The binder covered a patch of strands on a transposase family protein from Methanomicrobiales, together with an adjoining loop and the edge of a helix. The surface mixed acidic and basic side chains with exposed valines and a histidine.

Target: MRPVKVPPMLQTLVQVGLSAVEGREFSMLDSCPHCGGEVSGYDRKVRKFVTLIEGGSARDIHVVVRRFRCSRCGAIVPARAPFYPGTRMGSPVVDLCIVLSRSLTPGKTVALMRALGIAVDRGTVRNLRARDSGEIPTTEMFGTVLPQSMVSLLLAAFRNL

Starting nanobody: QVQLQESGGGLVQPGGSLRLSCAASGTDLGLHFTGWYRQAPGKERELVASISRAGIITYAESVEGRFTISRDNVKNTLYLQMNSLKPEDTAMYYCRDFNTDSWGQGTQVTVSS

Structure prediction before any mutation:
């Protein structure tokens, strides 16, 4: 099996862009998604966004998601945040797994993500691949097809530099 | 193995101040996402403050403006400065390292006249 290689510039952009997410708080919610009722602040949860590989070591990147209570139905609901229901990674990372797995085996998907500096196991890729993801918009960056959600995240990180 | 040890709790009057410390071993708090939780009797454990590796800080609304999280990377210690303490701040306070999923044993803070 050939070693998987990615352009060094892309690897750097992905690492810097994903690292820049750490500690970001997601706090936007207009109304209860279940019933449309008014919401008020309830608490904050720390969630893992991605596991990065840095110098041979794994490092988890976390974000903060505010939760709200609906005054009408009593539900506790999270802010609008880059997470799909039932997943344990940020939605741009999930999108990347799905997009790459369209043309690659789970093992090759893992290898390519690892070359980008993202740790994910084969079982996770297999499970995400089985989800009905619908349409995931893509673009090309440095010869690699990426989900637009990832590209947008990377561009936002560098605008803040 | 990771160990987190809290200290600095105690009994204090309303309006008083306390400084909590969390000394770490077996981990490097300066490279990690860390924070303070508290649990009052009959309530769920809640996030009070957190600080990212890069120094991005979040507070619970109930403590914002009164509490300050900080860390000393040389001493490998996380701090929570608590000012203008209120009776509703009475709780067991816990240090957490999110990267290792580690908790300390807790330190009691009691605010009463």
């Amino acid at each position: 099996m050939r070693p998987v290689k990615v352009p060094p510039m892309l690897q750097t952009l992905v690492q810097v862009g994903l690292s820049a997410v750490e500690g970001r708080e997601f706090s936007m919610l207009d109304s209860c998604p279940h019933c449309g009722g008014e919401v008020s602040g309830y608490d904050r949860k720390v969630r893992k966004f991605v596991t990065l590989i840095e110098g041979g070591s794994a490092r988890d990147i976390h974000v903060v998601v505010r939760r709200f209570r609906c005054s009408r139905c009593g539900a506790i609901v999270p802010a609008r945040a880059p997470f799909y229901p039932g997943t344990r990674m940020g939605s741009p990372v999930v999108d990347l797994c799905i997009v790459l797995s369209r043309s690659l085996t789970p093992g090759k998907t893992v290898a390519l993500m690892r070359a980008l500096g993202i740790a994910v196991d084969r079982g996770t890729v297999r499970n995400l691949r089985a989800r009905d993801s619908g349409e995931i918009p893509t673009t090309e960056m440095f010869g690699t097809v990426l989900p637009q959600s990832m590209v947008s995240l990377l561009l936002a990180a560098f605008r803040n530099l | 193995q990771v160990q987190l040890q809290e200290s600095g709790g105690g009994l204090v009057q309303p309006g008083g101040s306390l400084r909590l410390s969390c000394a770490a071993s077996g981990t490097d708090l300066g490279l990690h996402f860390t924070g303070w939780y508290r649990q009052a009797p009959g309530k769920e454990r809640e996030l009070v403050a957190s600080i990212s590796r890069a120094g991005i800080i979040t507070y619970a609304e109930s403590v914002e403006g009164r509490f300050t999280i900080s860390r000393d990377n040389v001493k490998n210690t996380l701090y929570l400065q608590m000012n203008s303490l209120k009776p509703e701040d009475t709780a067991m306070y816990y240090c957490r390292d999110f990267n290792t999923d580690s908790w300390g044993q807790g330190t009691q803070v009691t605010v009463s006249s």

All structures and binding effects here were computed predictions, and none was measured. Residues are numbered sequentially along each chain, without an antibody numbering scheme. Each candidate was compared with the parent, the best design up to that point.

## Candidate 1

As long as I56→F/F98→V was included, the binder was predicted to underperform the parent badly. In the parent, I56 (CDR2) lay against target G23, and F98 (CDR3) covered target V46 and H62. The candidate had no reliable pose, and neither mutation could be blamed individually.

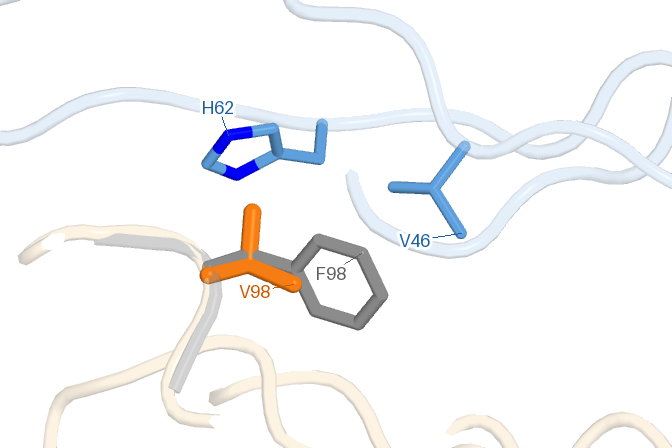
F98→V on the parent's pose near target V46 and H62, with the old side chain gray, the new one orange and target residues blue. These views use one predicted model apiece and draw its polar contacts as dashes; some don't hold up in repeat predictions, and the text doesn't count them.

## Candidate 2

Predicted binding under F33→Y/N99→R was severely impaired. F33 (CDR1) had touched target E22, G23, V46 and H62, while N99 (CDR3) hydrogen-bonded to the target's D60 backbone. The added hydroxyl or the long, charged arginine may have fitted poorly, but no dependable pose emerged.

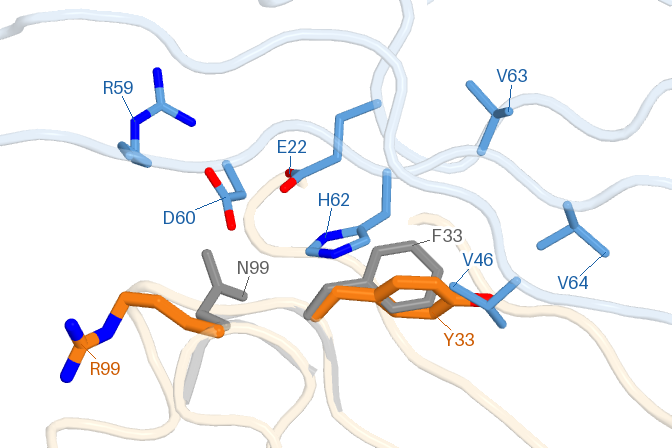
F33→Y/N99→R on the parent's pose, near target E22, V46, D60 and H62.

## Candidate 3

When L31→Y was introduced, the modelled complex was much weaker. L31 (CDR1) had only grazed target R59, and the candidate could not be placed with confidence. So marginal a contact did not explain the loss.

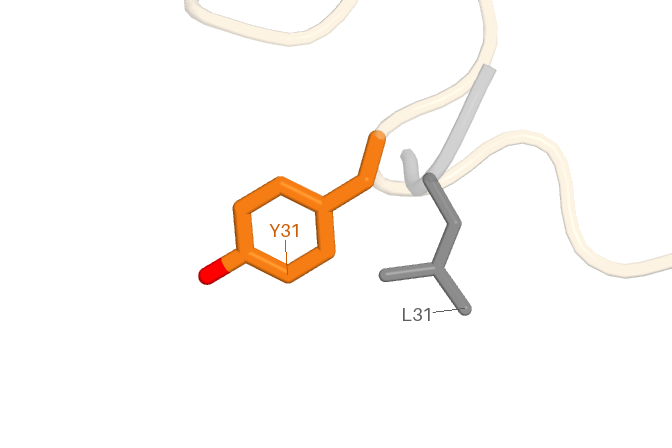
L31→Y on the parent's pose, with no target residue close enough to draw.

## Candidate 4

The binder was altered by F33→L/T58→V, and its predicted grip tightened greatly. The smaller L33 kept target E22 and H62 but released G23 and V46. In CDR2, V58 retained threonine's contact with target V64 and added E25. Framework L47 picked up target V46, while binder I56 left G23.

Replacing a hydroxyl with a methyl plausibly suited the nonpolar V64, although the two mutations were not tested separately. This candidate became the parent.

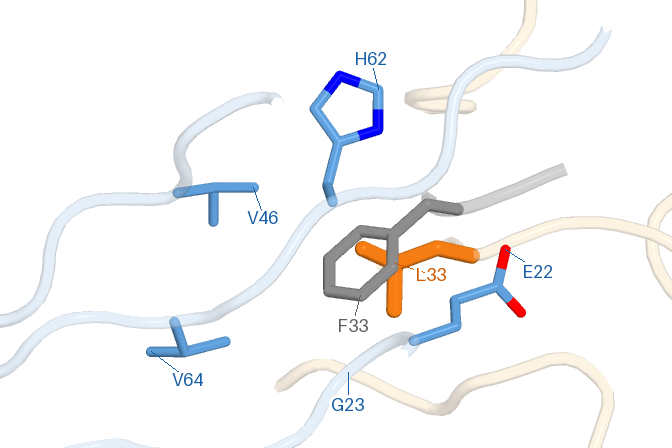
F33→L among target E22, G23, V46, H62 and V64.

## Candidate 5

With N99→Q included, the binder was expected to outbind the parent. Glutamine kept the hydrogen bond to the target's D60 backbone, added one to the A58 backbone and rested against R59. Its extra methylene probably let the amide reach further along the strand. Elsewhere, binder I56 met target R24 and binder L47 lost V46. Q99 was carried forward.

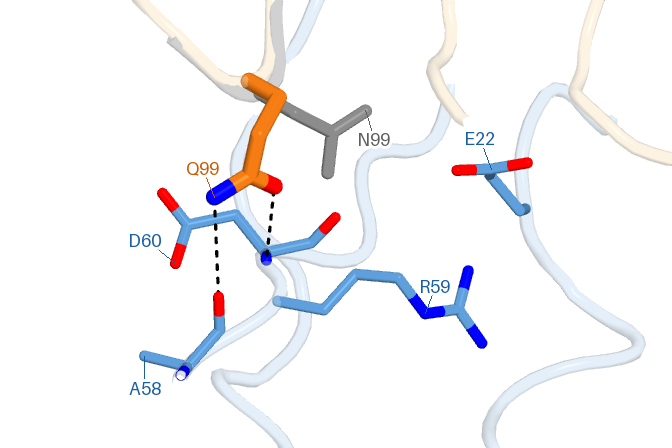
N99→Q beside target A58, R59 and D60.

## Candidate 6

Predicted binding under R53→E was sharply impaired. R53 (CDR2) had made a backbone hydrogen bond to target E22 and a salt bridge to E54, despite lying near the positive R59. Glutamate paired with R59 instead, but lost both earlier bonds and brought negative charge close to E22. The two acidic target residues apparently mattered more than the basic one.

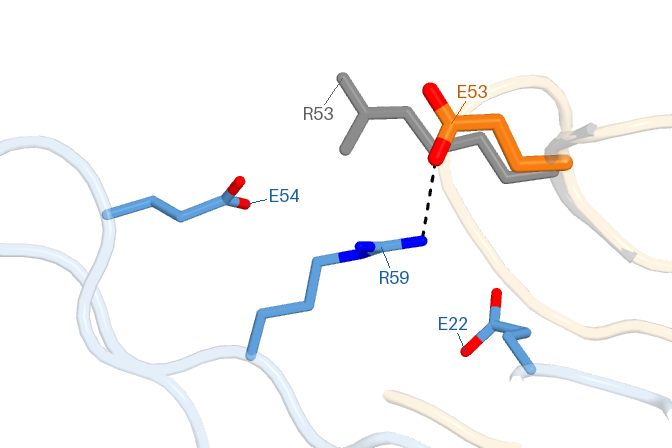
R53→E among target E22, E54 and R59.

## Candidate 7

When S52→P was introduced, the computed complex was far weaker and had no trustworthy pose. S52 (CDR2) had sat against target E22. Proline restricts the backbone and lacks an amide hydrogen, so it may have distorted the loop that presented R53.

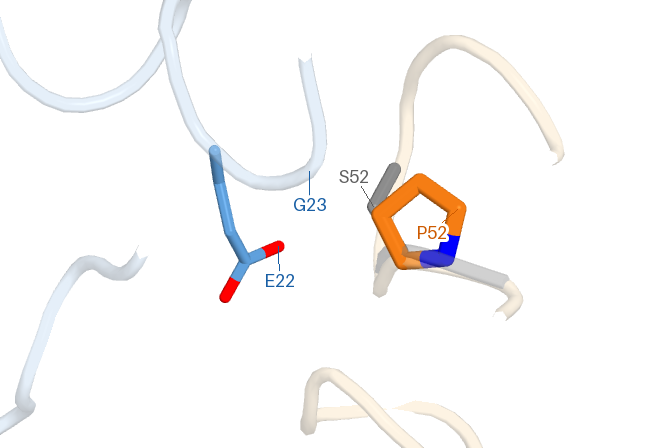
S52→P on the parent's pose, beside target E22 and G23.

## Candidate 8

The binder was altered by L33→P/S50→T, which loosened its predicted grip drastically. L33 had contacted target E22 and H62, whereas S50 (CDR2) just brushed V64. No convincing pose remained. Proline could have disturbed CDR1, but the branched threonine could also have contributed.

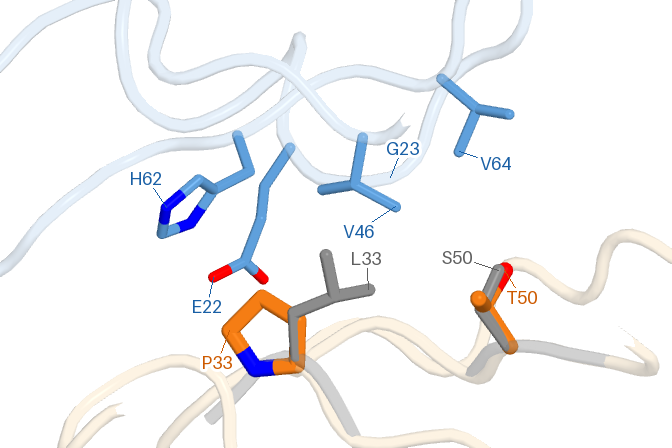
L33→P/S50→T on the parent's pose, near target E22, H62 and V64.

## Candidate 9

As long as F98→I/Q99→H was included, the binder was predicted to trail the parent. I98 kept target V46 and also touched H62. H99 stayed against target R59 but lost the hydrogen bonds to the A58 and D60 backbone. That loss was a plausible cause, which a new backbone bond from binder L31 to R59 and a contact between L33 and target G23 did not appear to offset.

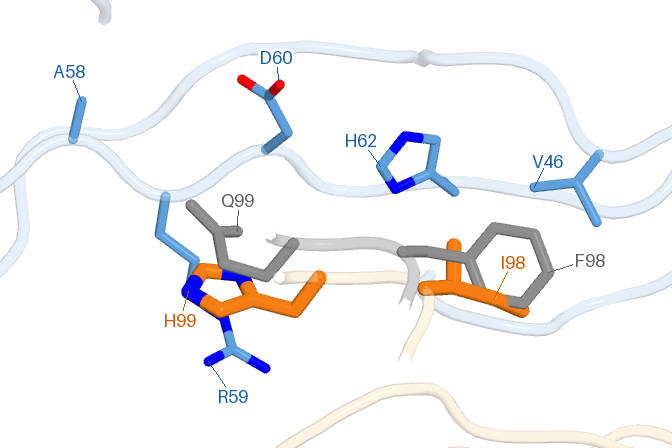
F98→I/Q99→H near target V46, A58, R59, D60 and H62.

## Candidate 10

Modelled binding under S50→I/S52→T was heavily impaired. I50 reached target V46, as did binder L47, and T52 still touched target E22. However, R53 lost its backbone bond to E22, I56 left target R24, and V58 left E25. The added bulk of one or both branched residues seemed to displace CDR2.

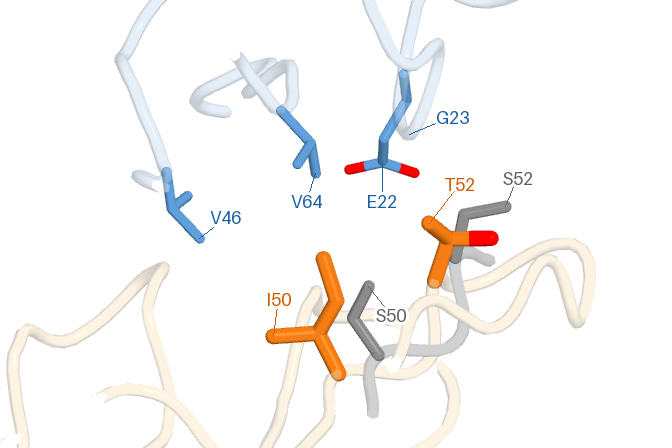
S50→I/S52→T near target E22, G23, V46 and V64.

## Candidate 11

When F98→L was introduced, the predicted complex was much weaker, with no well-defined pose. Phenylalanine had rested on target V46. Leucine is also hydrophobic, so the ring's size or flat shape probably mattered.

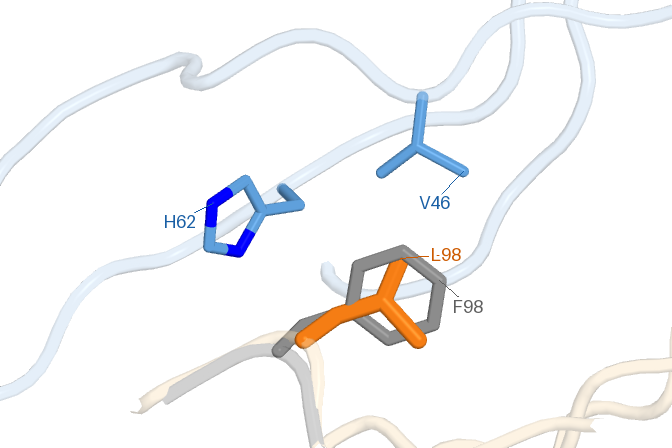
F98→L on the parent's pose, near target V46 and H62.

## Candidate 12

The binder was altered by D28→T/S52→A, and its predicted grip tightened. Position 28 (CDR1) had no stable target contact before or after. A52 lay against target E22 as serine had, and binder L33 gained a backbone hydrogen bond to E22. The smaller alanine may have allowed a closer fit, though an indirect effect of T28 remained possible. Both mutations were kept.

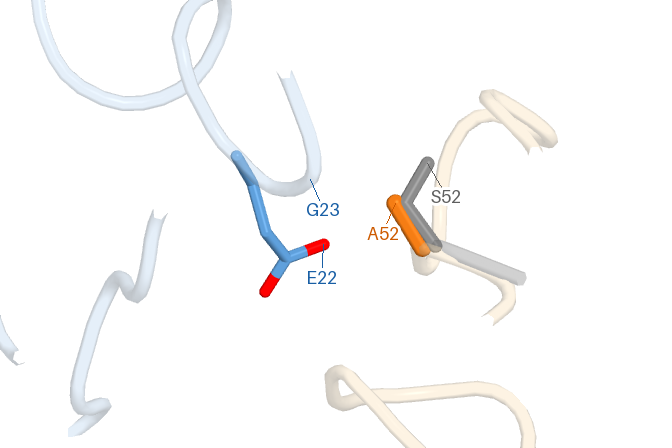
S52→A beside target E22 and G23.

## Candidate 13

With A52→R/Q99→R included, the binder was expected to fall far behind the parent, and its placement was uncertain. Arginine at 52 might have paired with target E22, but probably lacked room. Arginine at 99 replaced the amide that bonded to target A58 and D60, and may have been repelled by R59. Either could have been responsible.

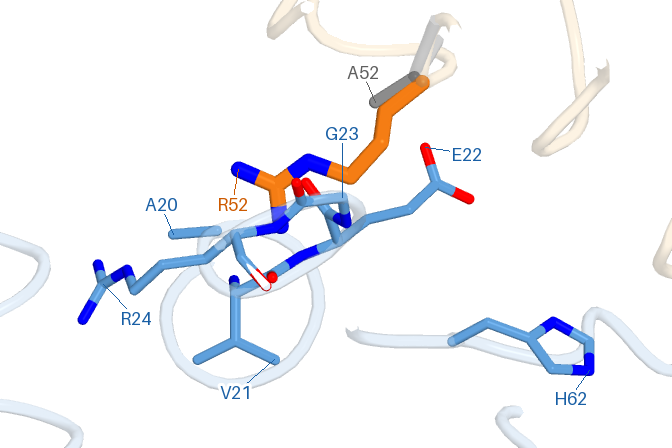
A52→R on the parent's pose, near target A20, E22, G23, R24 and H62.

## Candidate 14

Predicted binding under R53→Q was impaired. Glutamine kept the backbone bond to target E22 and hydrogen-bonded to R59, as did the backbone of binder L31, but the salt bridge to E54 was gone. A neutral residue thus cost less than the acidic one had, consistent with a preference for positive charge.

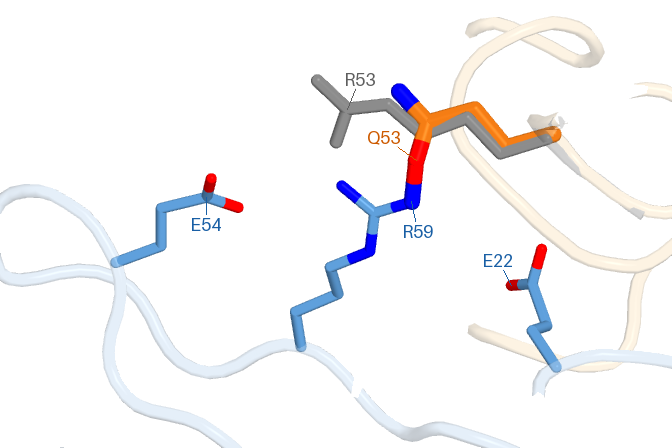
R53→Q among target E22, E54 and R59.

## Candidate 15

When I56→N/F98→Y was introduced, the modelled complex was weaker. N56 traded isoleucine's packing against target R24 for a hydrogen bond to the G23 backbone. Y98 covered target V46 and H62, as phenylalanine had. Lost nonpolar packing or a poorly accommodated hydroxyl could each have explained the decline.

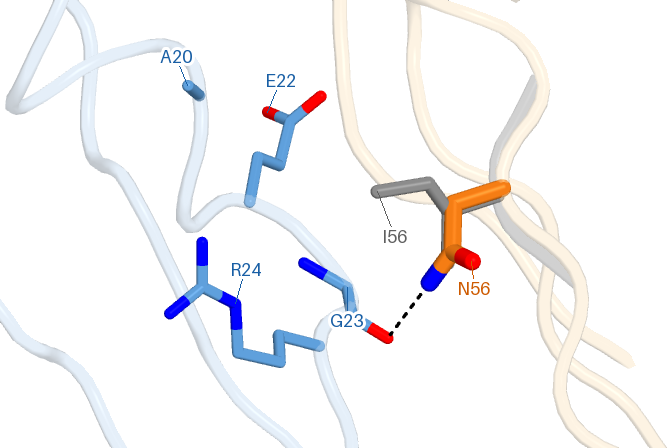
I56→N near target A20, E22, G23 and R24.

## The best design and the target's preferences

Candidate 12 was best overall, carrying D28→T/F33→L/S52→A/T58→V/N99→Q. It was predicted to bind far better than the starting nanobody, with a confidently modelled interface.

Final sequence: QVQLQESGGGLVQPGGSLRLSCAASGTTLGLHLTGWYRQAPGKERELVASIARAGIIVYAESVEGRFTISRDNVKNTLYLQMNSLKPEDTAMYYCRDFQTDSWGQGTQVTVSS

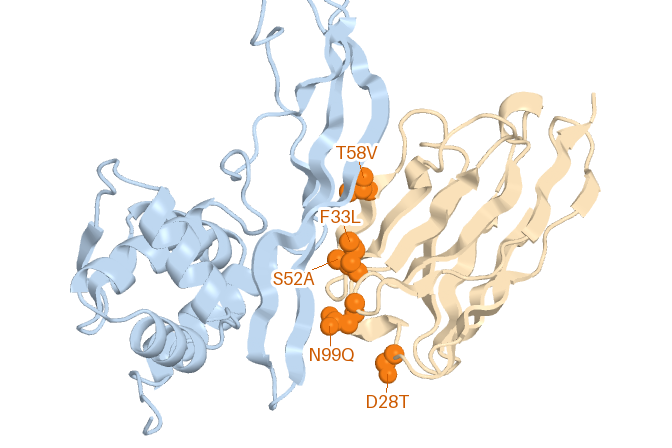
The final complex, with the target pale blue, the binder pale orange and side chains that differ from the start as orange spheres.

The predictions favored a binder that held target E22 through backbone hydrogen bonds from L33 and R53, with a small residue at 52. Position 53 preferred arginine, for its salt bridge to target E54, and position 99 preferred glutamine, for the A58 and D60 backbone. Framework E61 paired with target R66 but was never varied.

Nonpolar side chains supplied the rest: F98 on target V46 and H62, L47 on V46, L33 on E22 and H62, I56 on R24, and V58 on E25 and V64.

Single mutations argued against tyrosine at 31, proline at 52, glutamate or glutamine at 53, and leucine at 98. Paired mutations suggested, less firmly, avoiding extra bulk at 50 and 52, tyrosine or proline at 33, and arginine or histidine at 99.